Side-chain replacements in a minibinder against a streptococcal PqqD family protein

A surface that places charged side chains and exposed backbone beside hydrocarbon poses a chemical problem: a binder must cover the nonpolar parts while compensating the polar groups for the water they lose. The site on this PqqD family protein from Streptococcus was such a surface, and it was approached with an 88-residue minibinder. All structures and effects on binding were computed, not measured.

Target sequence: MAYKISHDIDITEDNGYQVLHRYSDDTYFSLQKDYLFILLSYNGLNNLNDIAKVFSNHKGISINCSLEYVEKVQNYFISERIIFKDENKNHSY

Starting binder sequence: QKISDYFDPKYLPYLGEPVREAIERGDLDGLVELMEKMAEGDERKKNLPRERKDLYEKKFAEAETEEEKRKVVEQFQLWVVFFVLQNQ

In the starting model, the binder's fifth helix lay against target Ile5, Ile9, Ile11 and Leu40, while binder Arg44, Arg52 and Lys59 paired with target Asp8, Asp10 and Glu13, respectively. Each mutant was made from, and compared with, the best design so far, called the baseline.

With Arg44→Ser and Arg52→Glu applied, predicted binding was greatly reduced. Binder Arg44, in a loop, had paired with target Asp8, rested against Tyr23 and hydrogen-bonded to the His7 backbone. Binder Arg52, in helix 4, had engaged target Asp10 and the Ile11 backbone. The mutant could not be placed reliably, plausibly because it had lost positive charge facing an acidic stretch.

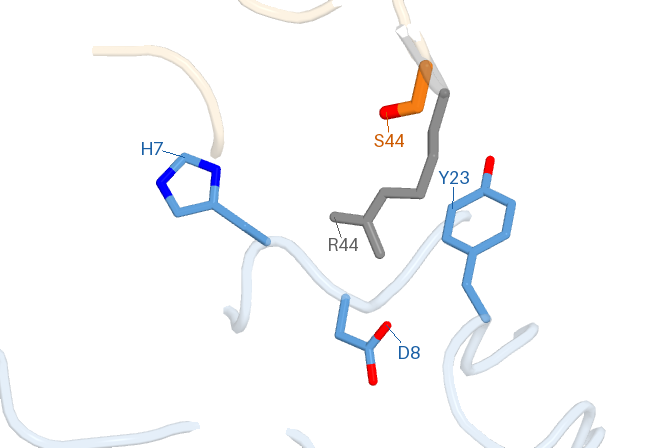
Arg44→Ser overlaid on the earlier design's pose near target His7, Asp8 and Tyr23, with the old side chain gray, the new one orange and target residues blue. Dashes in these pictures mark polar contacts in a single prediction; the text counts only contacts that most of the models share.

Arg52→Tyr, Leu78→Ala and Leu85→Glu together were expected to weaken binding severely. Both leucines, in helix 5, had leaned on target Leu40, and no dependable binding geometry emerged for the mutant. Shortening one leucine, putting a charge in place of the other and removing the salt bridge to target Asp10 could each have contributed.

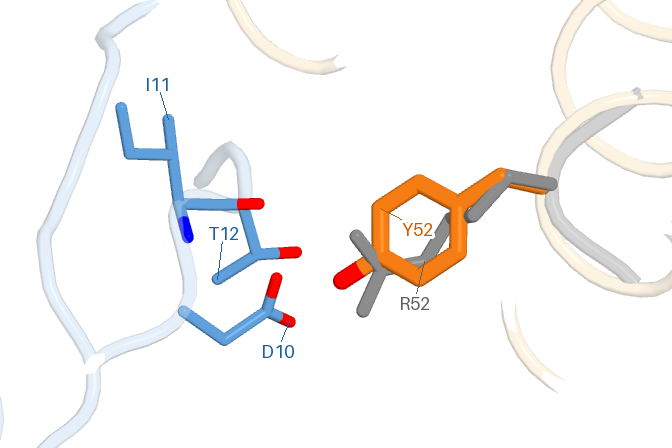
Arg52→Tyr overlaid on the earlier design's pose, beside target Asp10, Ile11 and Thr12.

If tested, Glu74→Leu with Gln86→Leu was predicted to come out behind the baseline. In helix 5, Glu74 had paired with target Lys33, and Gln86 had hydrogen-bonded to the backbone of target Ser6 and Ile9. A leucine side chain can do neither, which may explain why the mutant's placement was uncertain.

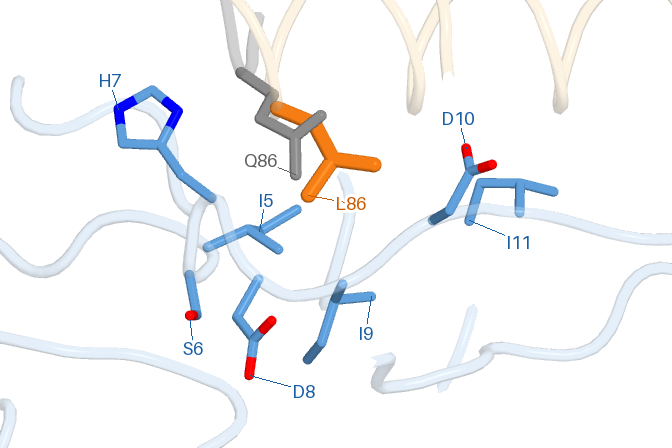
Gln86→Leu with the target segment from Ile5 through Ile11.

The mutant carrying Arg52→Asn, Glu74→Tyr and Gln75→Lys showed a loss in computed affinity. Binder Asn52 made no lasting contact, and the bond from binder Trp79 to target Asp10 disappeared. Binder Tyr74 lay against target Lys33, while Lys75 traded the glutamine's contacts with target Gly16 and Gln18 for a salt bridge to Glu13. These gains, and new packing on target Phe37 and Leu20, apparently did not offset the losses.

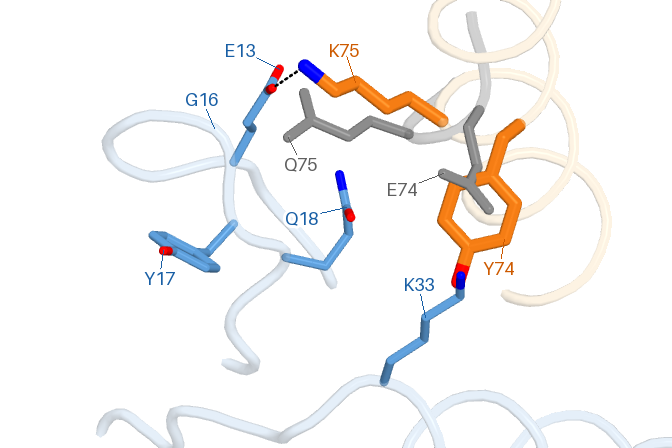
Gln75→Lys and Glu74→Tyr with target Glu13, Gly16, Tyr17, Gln18 and Lys33.

The binder was changed by Arg52→Glu and Glu74→Asp, and a large impairment of modelled binding followed. No trustworthy complex was obtained. Charge reversal at binder position 52 probably turned attraction to target Asp10 into repulsion, although the shorter acid at position 74 might also have reached target Lys33 less easily.

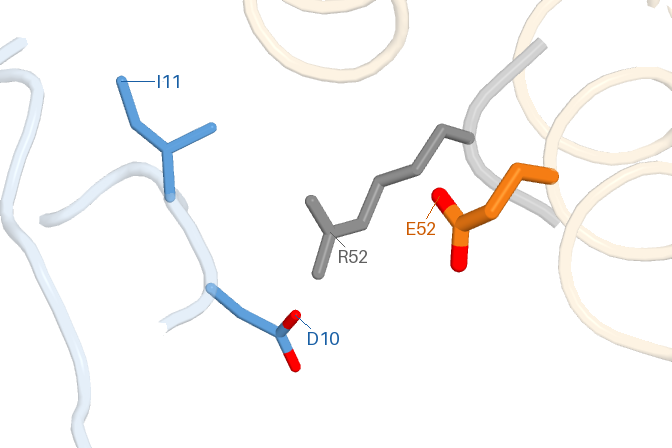
Arg52→Glu beside target Asp10 and Ile11.

On evaluation, the mutant with Arg44→Leu and Phe82→Trp was predicted to bind far more weakly than the baseline. Binder Phe82, in helix 5, had nestled among target Ile5, Ile9, Asp10, Ile11 and Leu40. The larger indole may not have fitted there, but the mutant had no well-defined position, and it also lacked the arginine that had paired with target Asp8.

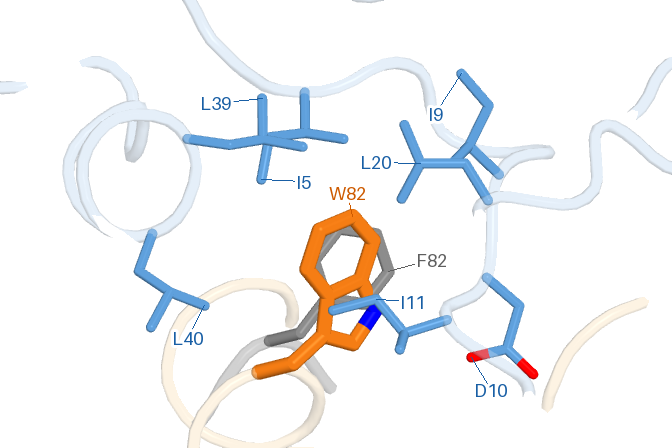
Phe82→Trp among target Ile5, Ile9, Asp10, Ile11, Leu20, Leu39 and Leu40.

With Glu74→Lys and Gln75→Asn applied, predicted binding was roughly maintained, and the baseline was kept. Binder Lys74 had no stable partner, whereas Asn75 hydrogen-bonded to target Glu13 and Gln18. Elsewhere, helix 5 gained packing on target Gln18, Leu20 and Asn43. The salt bridge to target Lys33 therefore seemed dispensable, or at least easily compensated.

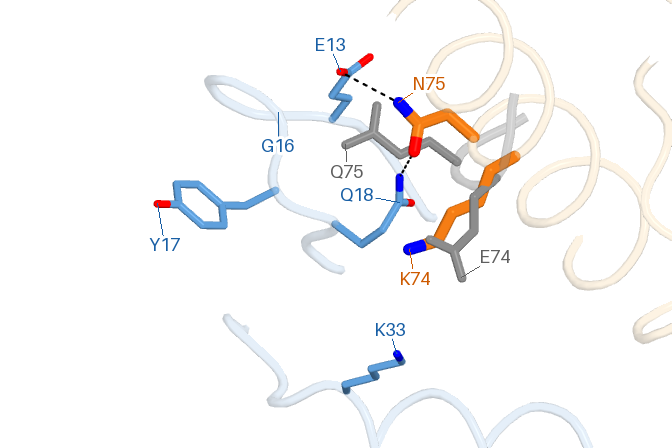
Gln75→Asn and Glu74→Lys with target Glu13, Gly16, Tyr17, Gln18 and Lys33.

Lys59→Arg with Gln75→Phe was expected to improve binding, and this mutant became the baseline. Arg59, in helix 4, preserved the salt bridge to target Glu13. Binder Phe75 gave up the glutamine's bond to the target Gly16 backbone but spread across Glu13, Gly16, Tyr17 and Gln18, with a backbone hydrogen bond to the last. A flat ring can cover the shallow surface around a glycine, which suggested a source of the gain, though neither replacement was examined alone.

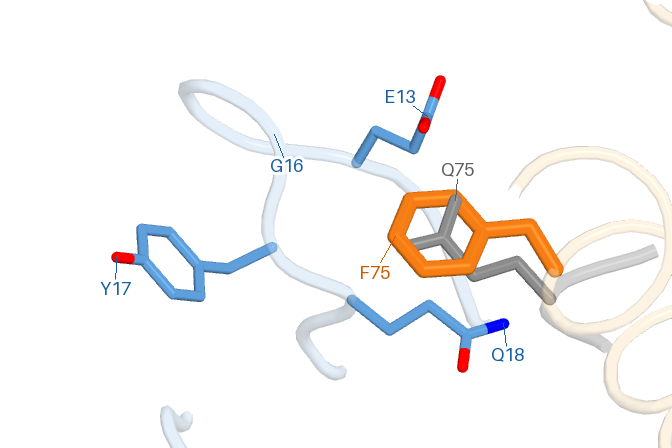
Gln75→Phe with target Glu13, Gly16, Tyr17 and Gln18.

A test of Lys45→Ala, Arg52→Glu and Phe75→Tyr was predicted to put this mutant far behind the baseline. Binder Ala45 lost the lysine's bond to the target His7 backbone, Glu52 found no steady partner, and Tyr75 shifted onto target Thr12 and Glu13. Binder Arg44 moved from target Asp8 to Asp10, which lost its bond to binder Trp79. As in earlier Glu52 mutants, the reversed charge was a likely contributor.

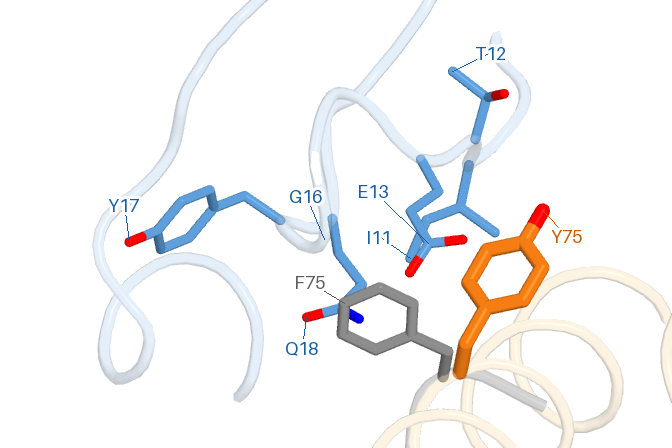
Phe75→Tyr with target Ile11, Thr12, Glu13, Gly16, Tyr17 and Gln18.

Assessed against the target, Phe75→Leu with Phe82→Gln gave a large loss in computed affinity. The mutant lacked the rings that had covered the surface around target Gly16 and the cluster of Ile5, Ile9, Ile11 and Leu39, and its orientation was unresolved. Burying a polar amide among those aliphatic residues was presumably costly, but its share could not be separated.

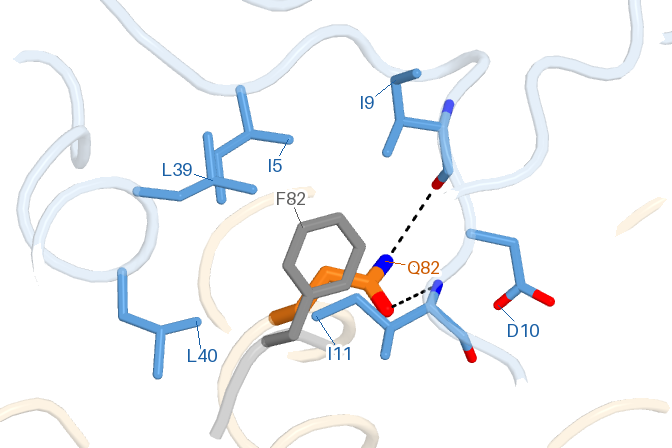
Phe82→Gln among target Ile5, Ile9, Asp10, Ile11, Leu39 and Leu40.

The binder was changed by Asp5→Ser, Leu48→Ile and Leu85→Val. A large enhancement of predicted binding followed, and all three were carried forward. Binder position 5, in a loop, made no persistent contact before or after, and position 48, in helix 4, only grazed target Asp10 and Tyr23 in both forms. Binder Val85 met target Asn43, where the leucine had met Leu40. Binder Leu78 gained contact with target Ile11, and Gln86 lost a backbone hydrogen bond with target His7. These modest shifts did not explain so large a gain.

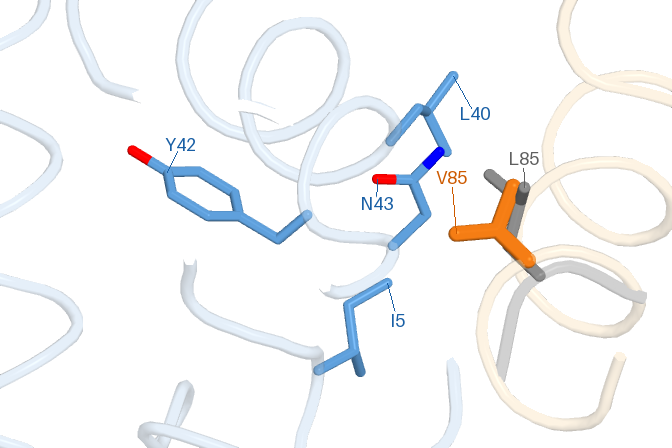
Leu85→Val with target Ile5, Leu40, Tyr42 and Asn43.

When Ile3→Leu and Asp29→Glu were evaluated, the mutant was modelled to bind about as strongly as the baseline, and it was not retained. Neither binder position, in a loop and helix 3 respectively, engaged the target steadily in either form. Conservative replacements outside the interface plausibly had little to alter.

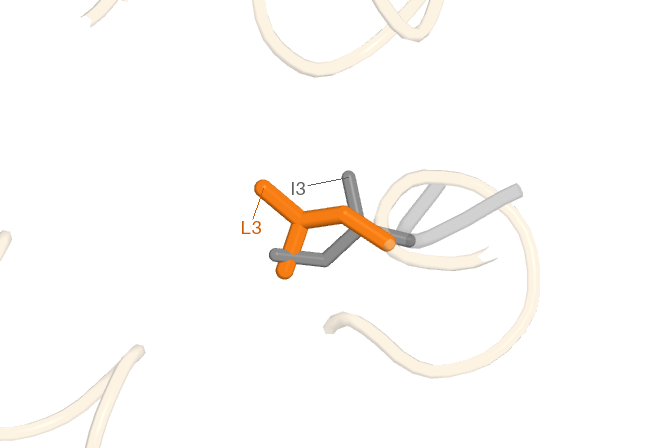
Ile3→Leu, with no target residue near enough to be drawn.

With Ile23→Val and Leu55→Tyr applied, predicted binding was enhanced, giving a new baseline. Binder position 23, in helix 2, remained without a regular target partner. In helix 4, Tyr55 hydrogen-bonded to target Glu13, where the leucine had made no lasting contact. Neighbouring Tyr56 also settled against that glutamate, although binder Leu78 lost its contact with target Ile11. The reach and hydroxyl of the new tyrosine offered the likelier explanation.

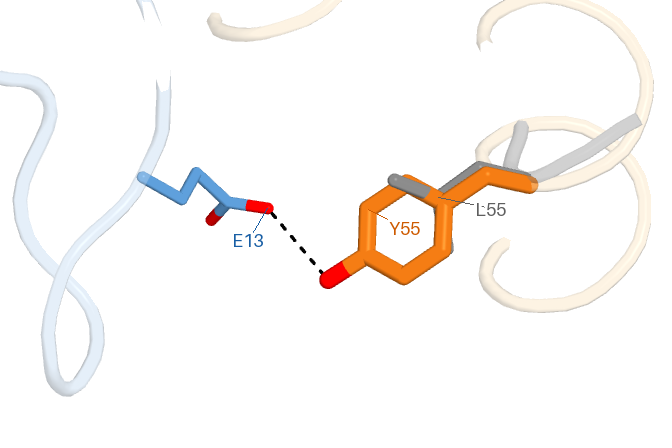
Leu55→Tyr beside target Glu13.

Tyr11→Met with Asn87→Ala was expected to weaken binding. Binder Tyr11, in helix 1, had covered target Phe37 and Leu40, whereas methionine merely brushed Leu40. At the end of helix 5, Ala87 lost the asparagine's marginal contact with target His7. Binder Trp79 also lost its bond to target Asp10. New contacts from binder Leu78 and Gln88 seemingly failed to make up for that bond and the missing ring.

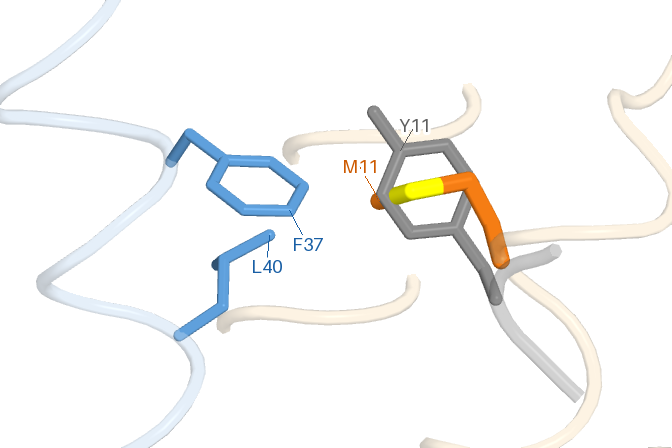
Tyr11→Met beside target Phe37 and Leu40.

If tested, Tyr14→Ser with Tyr55→His was predicted to fall far behind the baseline. Ser14, in helix 1, no longer packed against target Leu40, and binder His55 scarcely reached target Glu13. Binder Tyr56, Phe75 and Trp79 each lost an interaction as well, although Phe82 and Val85 gained contact with target Leu40. Both new side chains were probably too short to stand in for tyrosine.

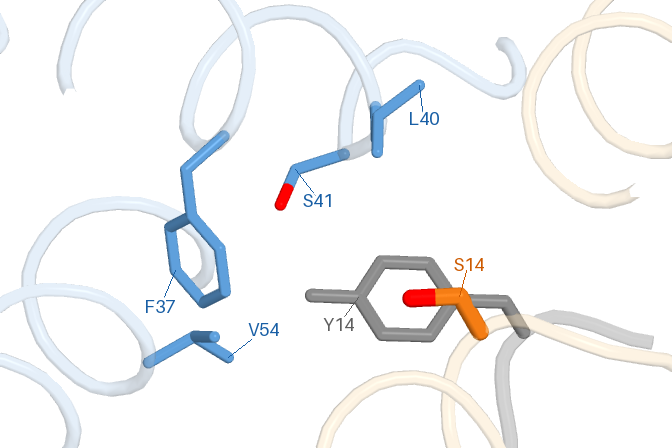
Tyr14→Ser with target Phe37, Leu40, Ser41 and Val54.

The mutant bearing Lys45→Ile and Phe82→Tyr showed a large loss in computed affinity. Binder Ile45 lost the bond to the target His7 backbone. Binder Tyr82 stayed among target Ile5, Ile11 and Leu39, adding Leu40 and a hydrogen bond to the Leu36 backbone, but left Ile9 and Asp10. Interactions of binder Tyr11, Tyr56 and Trp79 also lapsed. Accommodating the hydroxyl may have displaced the binder, though loss of the lysine could equally have mattered.

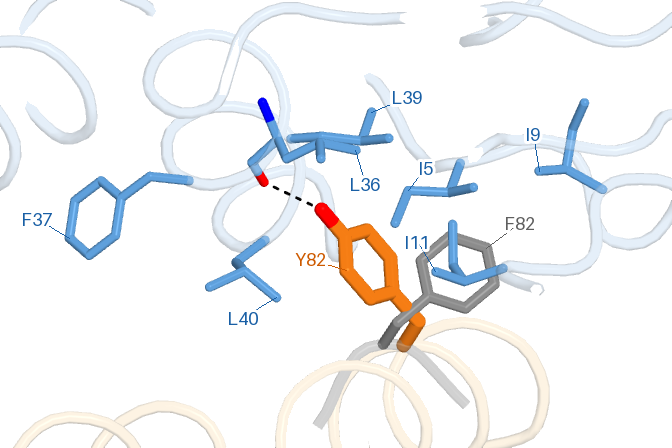
Phe82→Tyr among target Ile5, Ile9, Ile11, Leu36, Phe37, Leu39 and Leu40.

The best design overall combined Asp5→Ser, Ile23→Val, Leu48→Ile, Leu55→Tyr, Lys59→Arg, Gln75→Phe and Leu85→Val. It was predicted to bind far better than the starting design, and its interface was modelled with confidence.

Final binder sequence: QKISSYFDPKYLPYLGEPVREAVERGDLDGLVELMEKMAEGDERKKNIPRERKDYYEKRFAEAETEEEKRKVVEFFQLWVVFFVVQNQ

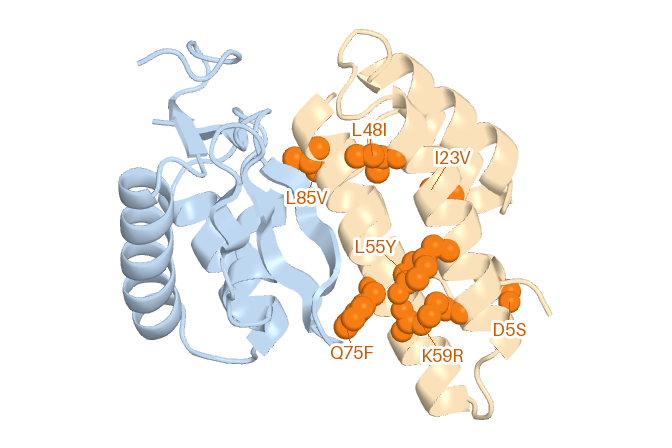
The whole final complex, with the target pale blue, the binder pale orange and side chains that differ from the start as orange spheres.

Overall, the predictions favored a nonpolar centre bordered by cations and hydrogen-bond donors, although replacements always came in groups and individual roles remained inferences. The centre comprised binder Phe82 among the target's isoleucines, with binder Tyr11, Tyr14, Leu78 and Val81 around target Leu40. Binder Phe75 covered the surface near target Gly16, and the compact Val85 met target Asn43. Along the acidic stretch, the favored arrangement set binder Arg44 against target Asp8, binder Arg52 and Trp79 against target Asp10, and binder Tyr55, Tyr56 and Arg59 around target Glu13. Binder Lys45 and Gln86 supplied hydrogen bonds to the target backbone.

The predictions tolerated a mutant without binder Glu74, and conservative replacements at positions 3 and 29. They disfavored every mutant that removed Arg44, Lys45 or Arg52, made position 82 larger or more polar, put leucine at position 86, or gave up tyrosine at position 11, 14 or 55.